# Fitting a minibinder to a putative gamma-glutamylcyclotransferase

A tryptophan, set in a helix, is the landmark of this site on the target, a putative gamma-glutamylcyclotransferase from the CS clade. With it come a tyrosine, several leucines and valines, some charged residues and a proline-containing loop. The binder is a helical miniprotein of 86 residues.

Target sequence: MTGTAFVYGTLMADEVLRLLIKRVPRTRPAVLPGYTRYKVKGQVFPAIVPSTSECKVEGKVLMDLSDKELEVLDVYESEEYYRATVSPVLDDGSTIKADVYVWKDQYRHMLQLEPWSYEDWFVNHHDAWVSKLTPNGAHPEGHM

Starting binder sequence: SNLPPLNPDQERVMRALEGRLREIARDYYATKAAGPSEESQRELEKMFAGLARIEATARKHGMQPPINIAPVWHRANMLYERVLAQ

Backbone model:
């Protein structure tokens, strides 16, 4: 079986995917309407919650994921998220059915009412984040 | 990477390692729910040792570790930093 996931946070980074599932899957830019992306208090990663129809989240879809690869992502995203089925809009205007990780309503108090920026995270937090994935990928080459 | 398919003995070992990894993941959730303490620190240190043994066993049998090991290691590291900060 193969699956599709819409990603909007740290999973947008190729190196995170490479360390988690040992490849970078085929992707397409996409926009998910009806959600808002917030910072999580005290954390560097984001979450989305359902919002009004004019709100949207920019991200991408990961295509052709195996059941094992989806299981890896389920473990990575943790218990504060649940997986939902959504229909993001691709860059050609078509929609695609995809799974997305949504913050559980019971944990909404942990969110800051401030938008999360992928570019800010990539510049300031990506390398430290990647290092925490380390038995799988920290030293594939044994390099300096 | 150019990895050969697993033979039947390697497949059996891999299933055992996957089982051990699921046990560590369950211990992680119990430890997170219990909150920071000296006991939580000791439990996380046991988890790190278990993750390292999974990697060593996979290497001994010419295999990569189970694919789920990266996210479990990552979450244990994040929780450990919070526990030490308390």
């Amino acid at each position: 079986m193969t699956g599709t996931a819409f990603v909007y946070g740290t999973l947008m980074a190729d190196e995170v995917l490479r360390l988690l599932i040992k490849r970078v899957p085929r992707t397409r830019p996409a926009v998910l309407p009806g959600y808002t992306r917030y910072k999580v208090k005290g954390q560097v990663f984001p979450a989305i919650v359902p919002s009004t129809s004019e709100c949207k989240v920019e991200g991408k879809v990961l295509m052709d994921l195996s059941d094992k690869e989806l299981e890896v992502l389920d473990v990575y995203e943790s218990e504060e998220y649940y997986r939902a089925t959504v229909s993001p809009v691709l860059d050609d205007g078509s929609t695609i059915k995809a799974d997305v990780y949504v913050w559980k309503d019971q944990y909404r108090h942990m969110l800051q009412l401030e938008p999360w920026s992928y570019e800010d995270w990539f510049v300031n937090h990506h390398d430290a984040w990647v290092s925490k994935l380390t038995p799988n990928g920290a030293h594939p080459e044994g390099h300096m | 990477s150019n990895l050969p398919p697993l033979n039947p003995d390697q497949e059996r070992v891999m299933r055992a390692l996957e089982g051990r990894l699921r046990e560590i993941a369950r211990d992680y959730y119990a430890t997170k729910a219990a909150g920071p303490s000296e006991e939580s620190q000791r439990e996380l240190e046991k988890m790190f040792a278990g993750l390292a043994r999974i990697e060593a066993t996979a290497r001994k049998h010419g295999m990569q570790p189970p694919i789920n090991i990266a996210p479990v290691w990552h979450r244990a590291n994040m929780l450990y930093e919070r526990v030490l900060a308390q």

All structures and outcomes here are computed by structure prediction, and none is measured in an assay. Each round mutates the best design so far and is compared with it.

## 1. Pro71→Ile

Binder Pro71, in helix 3, nestles among target Leu20, Val72, Val75 and Tyr76. With isoleucine in its place, the variant scores below the starting design, so proline stays.

The prediction cannot place this variant reliably. A bulkier, β-branched side chain may be too much for a spot where the helix lies close to the target.

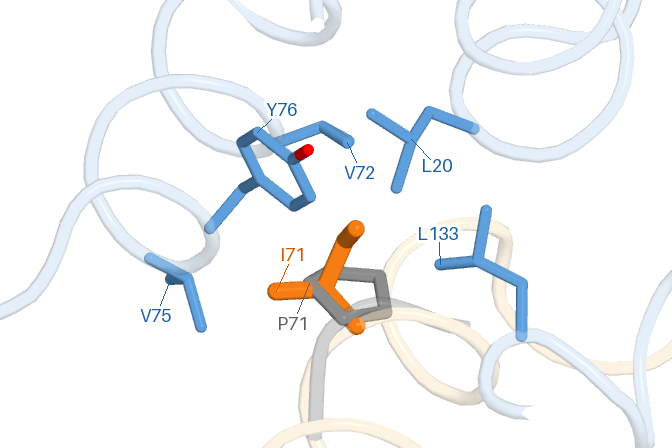
Pro71→Ile is laid onto the earlier design's pose, with the old side chain gray, the new one orange, and target Leu20, Val72, Val75, Tyr76 and Leu133 blue. These views use one predicted model apiece and draw its polar contacts as dashes; the text goes by what most predictions agree on, which may be fewer bonds.

## 2. Ile67→Asp

Ile67, in the binder loop before helix 3, rests against target Ile21 and Val72. Predicted affinity falls when it becomes aspartate, and the mutation is set aside.

No dependable binding mode emerges. In this design, losing a hydrophobic contact may cost more than the new charge returns.

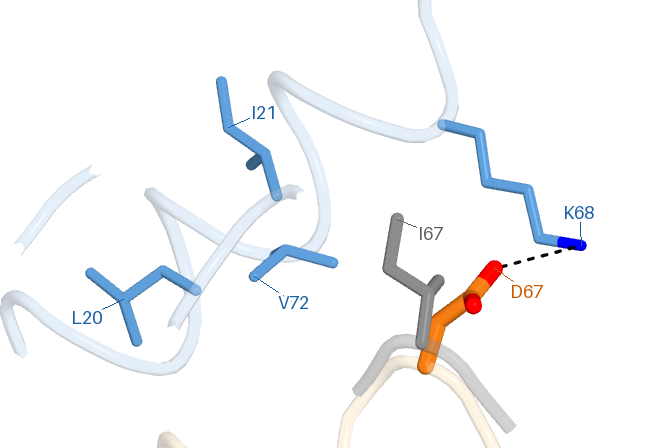
Ile67→Asp is shown with target Leu20, Ile21, Lys68 and Val72.

## 3. Glu55→Gln/Val72→Leu

Binder Glu55, in helix 2, lies against target Pro135, while binder Val72, in helix 3, just grazes target Val75. One mutation removes a charge and the other lengthens a hydrophobic side chain. The pair comes out behind in the prediction, and the starting design stands.

The variant's placement is uncertain, and because the mutations come together, neither can be blamed alone.

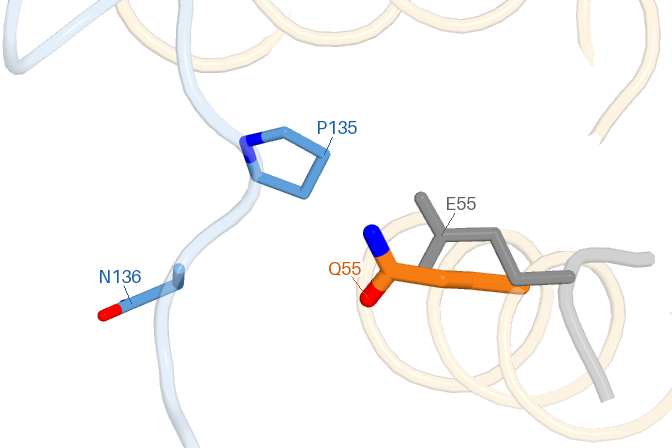
Glu55→Gln is shown with target Pro135 and Asn136.

## 4. Ala52→His

Ala52, in binder helix 2, has no consistent contact with the target. With histidine there, the modelled interface improves, and this becomes the best design so far.

His52 reaches far enough to brush target Pro135. Elsewhere, binder His74 gains a hydrogen bond between its backbone and that of target Lys132. Since the direct contact is so light, the benefit may come partly from a small change in how the binder sits.

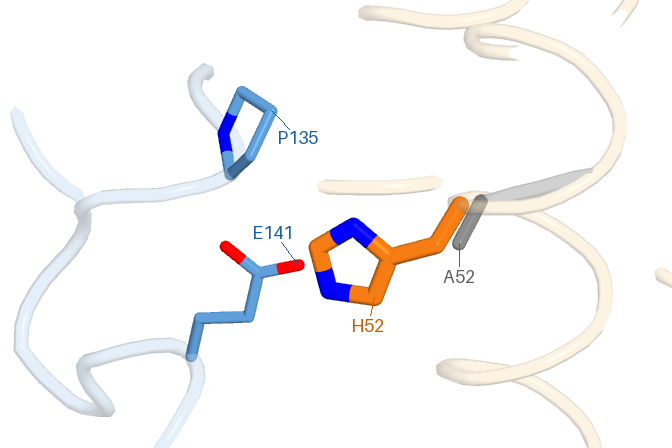
Ala52→His is shown with target Pro135 and Glu141.

## 5. Asn68→Lys

Binder Asn68, the loop residue just before helix 3, leans on target Val72. Lysine at this position is predicted to destabilize the complex greatly, so asparagine remains.

There is no trustworthy pose to inspect. Asparagine often caps the start of a helix, a job lysine does poorly, and a positive charge might also be unwelcome near target Lys68.

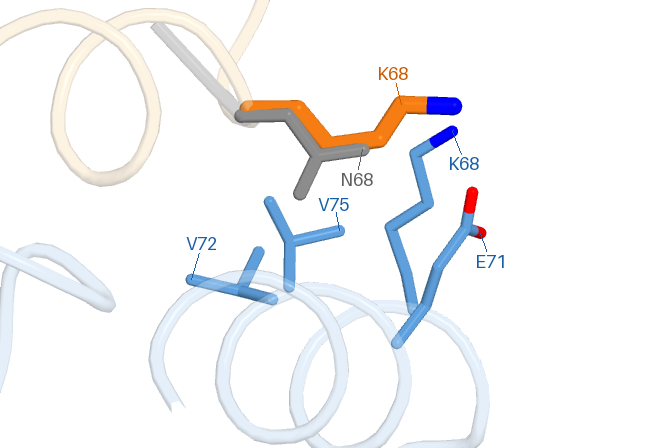
Asn68→Lys is laid onto the earlier design's pose beside target Lys68, Glu71, Val72 and Val75.

## 6. His74→Phe

From binder helix 3, His74 projects among target Tyr76, Trp129, Lys132 and Leu133, and it forms the backbone hydrogen bond to Lys132. Predicted affinity rises with phenylalanine, which is carried forward.

Phe74 touches the same residues, though without the hydrogen bond. Binder Glu81 gains packing against target Lys132, while binder Trp73 loses it against target Thr134. The pocket is lined by aromatic rings and aliphatic carbons, so it probably prefers a nonpolar ring to histidine, whose nitrogens must shed water to enter.

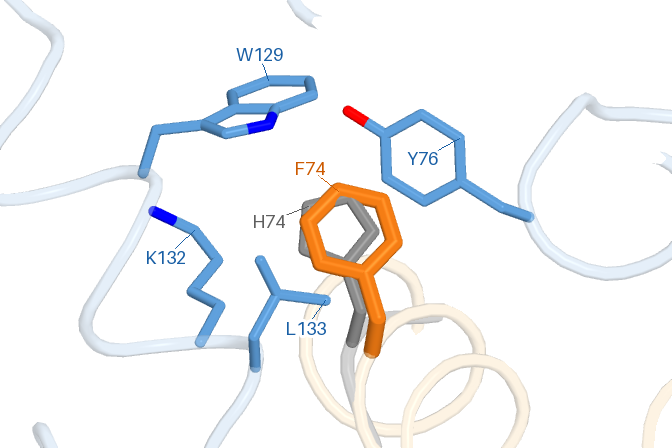
His74→Phe is shown with target Tyr76, Trp129, Lys132 and Leu133.

## 7. Tyr29→Phe

Tyr29, in binder helix 1, makes only glancing contact with target Glu79, and phenylalanine removes its hydroxyl. The variant scores about level with the best design so far, which keeps its tyrosine.

Phe29 skims Glu79 in the same way, suggesting that the hydroxyl contributes little at this edge of the interface.

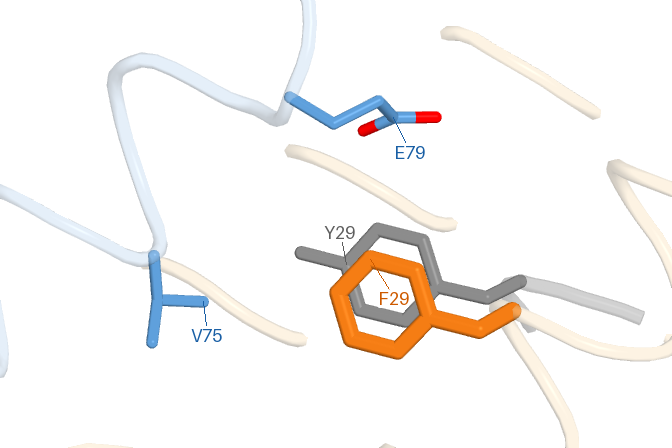
Tyr29→Phe is shown with target Val75 and Glu79.

## 8. Phe74→Met

Binder Phe74 sits among target Tyr76, Trp129, Lys132 and Leu133. When a flexible methionine replaces the ring, the modelled interface deteriorates, and phenylalanine is retained.

Met74 loses Tyr76 but keeps the other neighbors and restores the backbone hydrogen bond to Lys132. Binder Trp73 regains target Thr134, and binder Arg75 hydrogen-bonds to the backbone of target Val75. These additions apparently do not make up for a flat ring that spans the pocket.

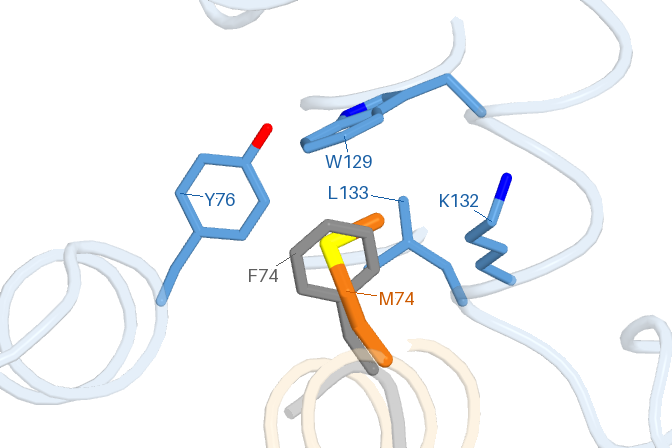
Phe74→Met is shown with target Tyr76, Trp129, Lys132 and Leu133.

## 9. Phe74→Arg

The same binder ring, lodged by target Tyr76 and Trp129, now becomes arginine. This variant scores far below the best design so far and is dropped.

The prediction finds no convincing arrangement for the complex. A likely cause is the cost of burying a positive charge in a largely nonpolar pocket next to target Lys132.

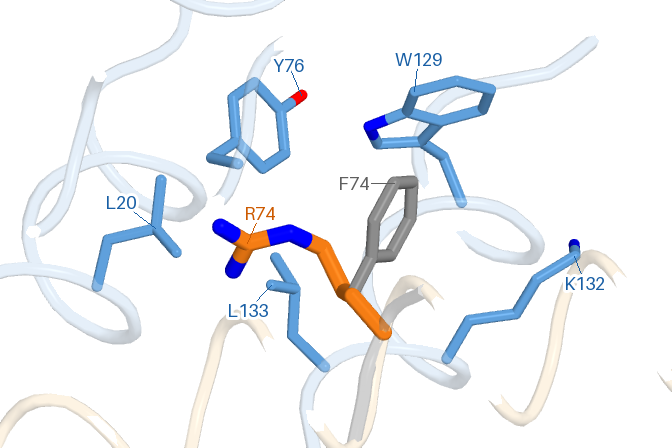
Phe74→Arg is laid onto the earlier design's pose among target Leu20, Tyr76, Trp129, Lys132 and Leu133.

## 10. Phe48→Leu

Phe48, in binder helix 2, presses against target His139. Leucine keeps the position hydrophobic with a smaller side chain. Predicted affinity falls, so Phe48 stays.

Leu48 makes no lasting contact with the target. The reach and broad face of the ring seem necessary to meet this target loop.

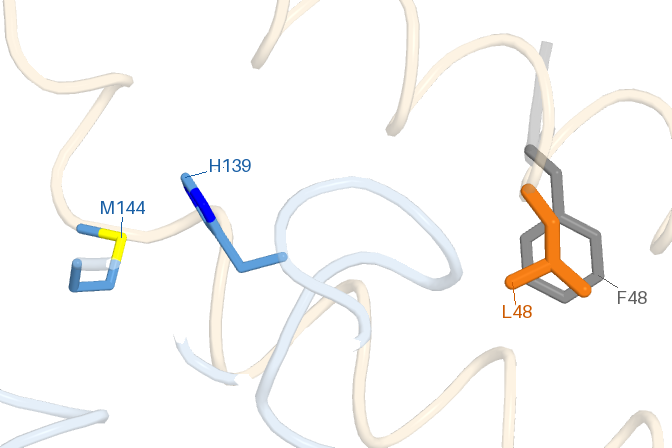
Phe48→Leu is shown with target His139 and Met144.

## 11. Ile67→Asp

The mutation from round 2 is now made in a binder carrying His52 and Phe74, where Ile67 lies against target Lys68 and Val72. This time it comes out ahead in the prediction and is kept.

Asp67 forms a salt bridge with target Lys68. Perhaps the intervening mutations seat the binder well enough for its loop to trade hydrophobic packing for a charge pair. The effect of a mutation can depend on the sequence around it.

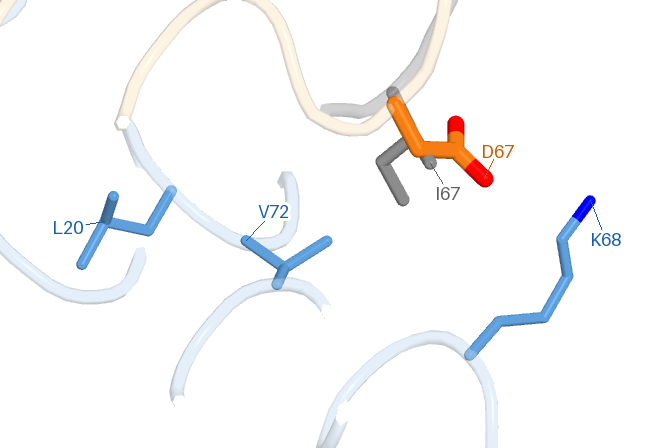
Ile67→Asp is shown with target Leu20, Lys68 and Val72.

## 12. Phe74→Tyr

Binder Phe74 still contacts target Tyr76, Trp129, Lys132 and Leu133, and in this design it also has the backbone hydrogen bond to Lys132. Tyrosine adds a hydroxyl to the ring's tip. The modelled interface deteriorates sharply, and phenylalanine remains.

The variant has no reliable pose. The pocket may offer neither room nor a hydrogen-bond partner for the hydroxyl.

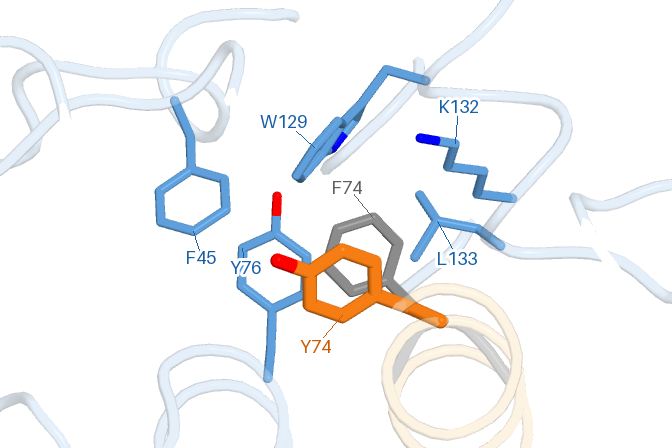
Phe74→Tyr is shown with target Phe45, Tyr76, Trp129, Lys132 and Leu133.

## 13. Phe74→Ile

Isoleucine puts an aliphatic side chain where binder Phe74 meets target Tyr76, Trp129 and their neighbors. It comes out far behind in the prediction and is not adopted.

Again the binder cannot be placed with confidence. Short and β-branched, isoleucine probably crowds the pocket's mouth without filling its depth. Together with methionine, it suggests that shape matters here as well as hydrophobicity.

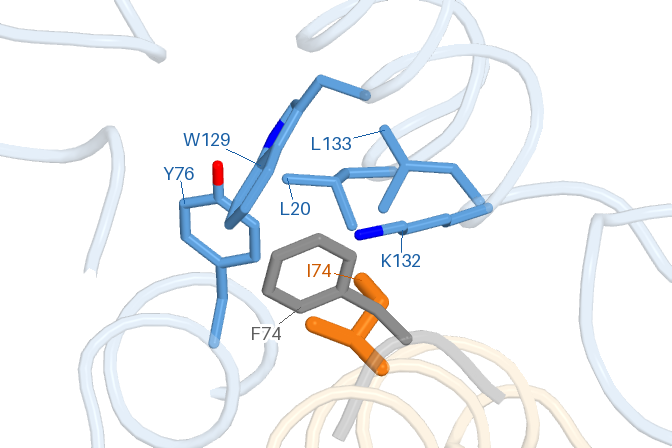
Phe74→Ile is shown with target Leu20, Tyr76, Trp129, Lys132 and Leu133.

## 14. Ile69→Phe

Ile69, at the start of binder helix 3, has no regular partner on the target. Phenylalanine here is predicted to stabilize the complex and joins the best design so far.

Phe69 reaches target Pro135. Binder Trp73 also regains target Thr134, while binder His52 loses a contact with target Glu141. Aromatic faces pack well against proline rings, which plausibly explains the gain.

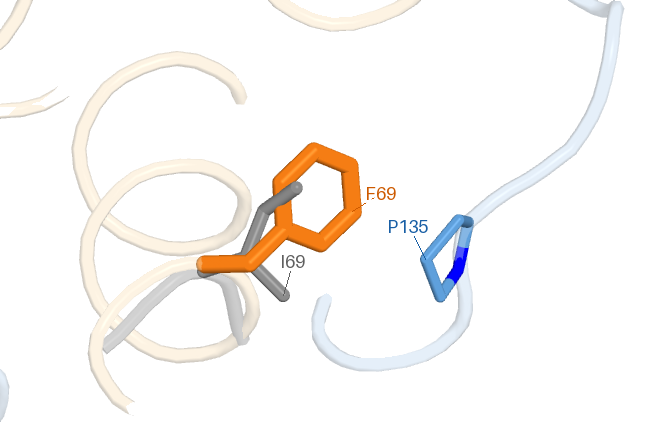
Ile69→Phe is shown with target Pro135.

## 15. Trp73→Ala

Trp73, in binder helix 3, lies on target Thr134 and Pro135, and alanine cuts it back to a methyl group. The variant scores above the best design so far and takes its place.

Ala73 still touches both residues. Binder Phe48 now meets target Pro135 and Asn136, and binder Leu51 also reaches Pro135. In binder helix 1, Tyr29 and Lys32 lose packing against target Glu79, and Lys32 loses its salt bridge to target Glu80. The tryptophan may have acted as a spacer, holding the target loop away from helix 2.

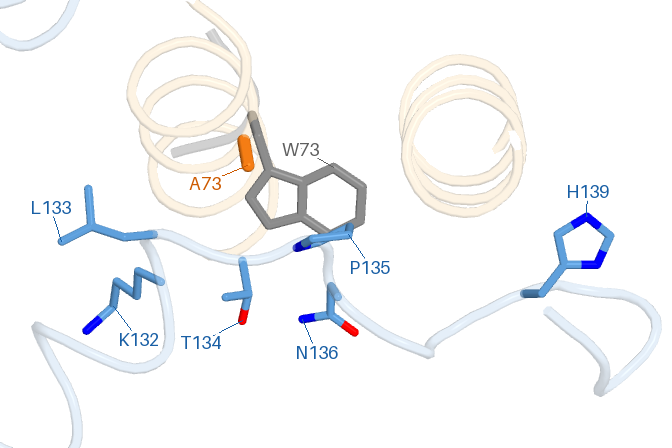
Trp73→Ala is shown with target Lys132, Leu133, Thr134, Pro135, Asn136 and His139.

## 16. Pro71→Ala/Val72→Leu

In binder helix 3, Pro71 contacts target Leu20, Val72, Val75 and Tyr76, while the binder's own Val72 only brushes target Val75. With both mutated, predicted affinity rises, and the pair is kept.

Ala71 retains target Val75 and Tyr76, and Leu72 remains a marginal contact. Binder Ala70 gains target Leu133, and binder Arg75 settles against target Val75. A small alanine may let the helix sit closer, which would fit the result for isoleucine in round 1. Neither mutation is tested alone, however, so the credit cannot be divided.

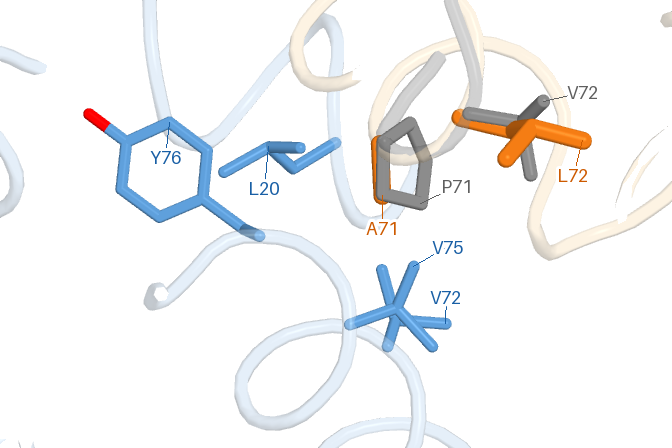
Pro71→Ala/Val72→Leu is shown with target Leu20, Val72, Val75 and Tyr76.

## The resulting design

The design from round 16 is the best overall and scores far above the start. It carries Ala52→His/Ile67→Asp/Ile69→Phe/Pro71→Ala/Val72→Leu/Trp73→Ala/His74→Phe.

Final binder sequence: SNLPPLNPDQERVMRALEGRLREIARDYYATKAAGPSEESQRELEKMFAGLHRIEATARKHGMQPPDNFAALAFRANMLYERVLAQ

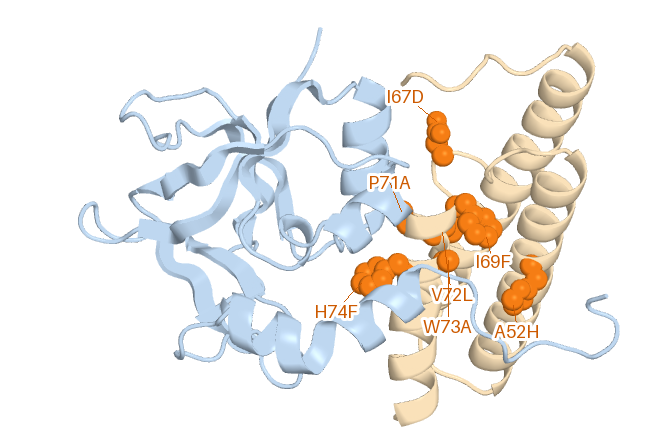
The whole final complex is shown with the target pale blue, the binder pale orange, and side chains that differ from the start as orange spheres.

## What this target wants from a binder

The predictions favor an interface built on binder helix 3, with phenylalanine at position 74 in the pocket formed by target Tyr76, Trp129, Lys132 and Leu133. In the best design, alanines at binder positions 70, 71 and 73 lie against the target around this anchor. Farther along, binder Met78 covers target Trp129, and binder Asn77 and Glu81 make polar contacts with target Lys132, though these positions are untested.

Around target Pro135, the favored design places binder Phe48, Leu51, His52 and Phe69, mostly rings long enough to reach the loop. In the binder's own loop, the predictions prefer asparagine to lysine at position 68. They favor aspartate at 67 once His52 and Phe74 are present; in the final model it pairs with target Lys22 and rests against target Lys68.

The predictions argue against a charged, hydroxyl-bearing, β-branched or flexible replacement for binder Phe74, against isoleucine at 71 or tryptophan at 73, and against shortening Phe48 to leucine.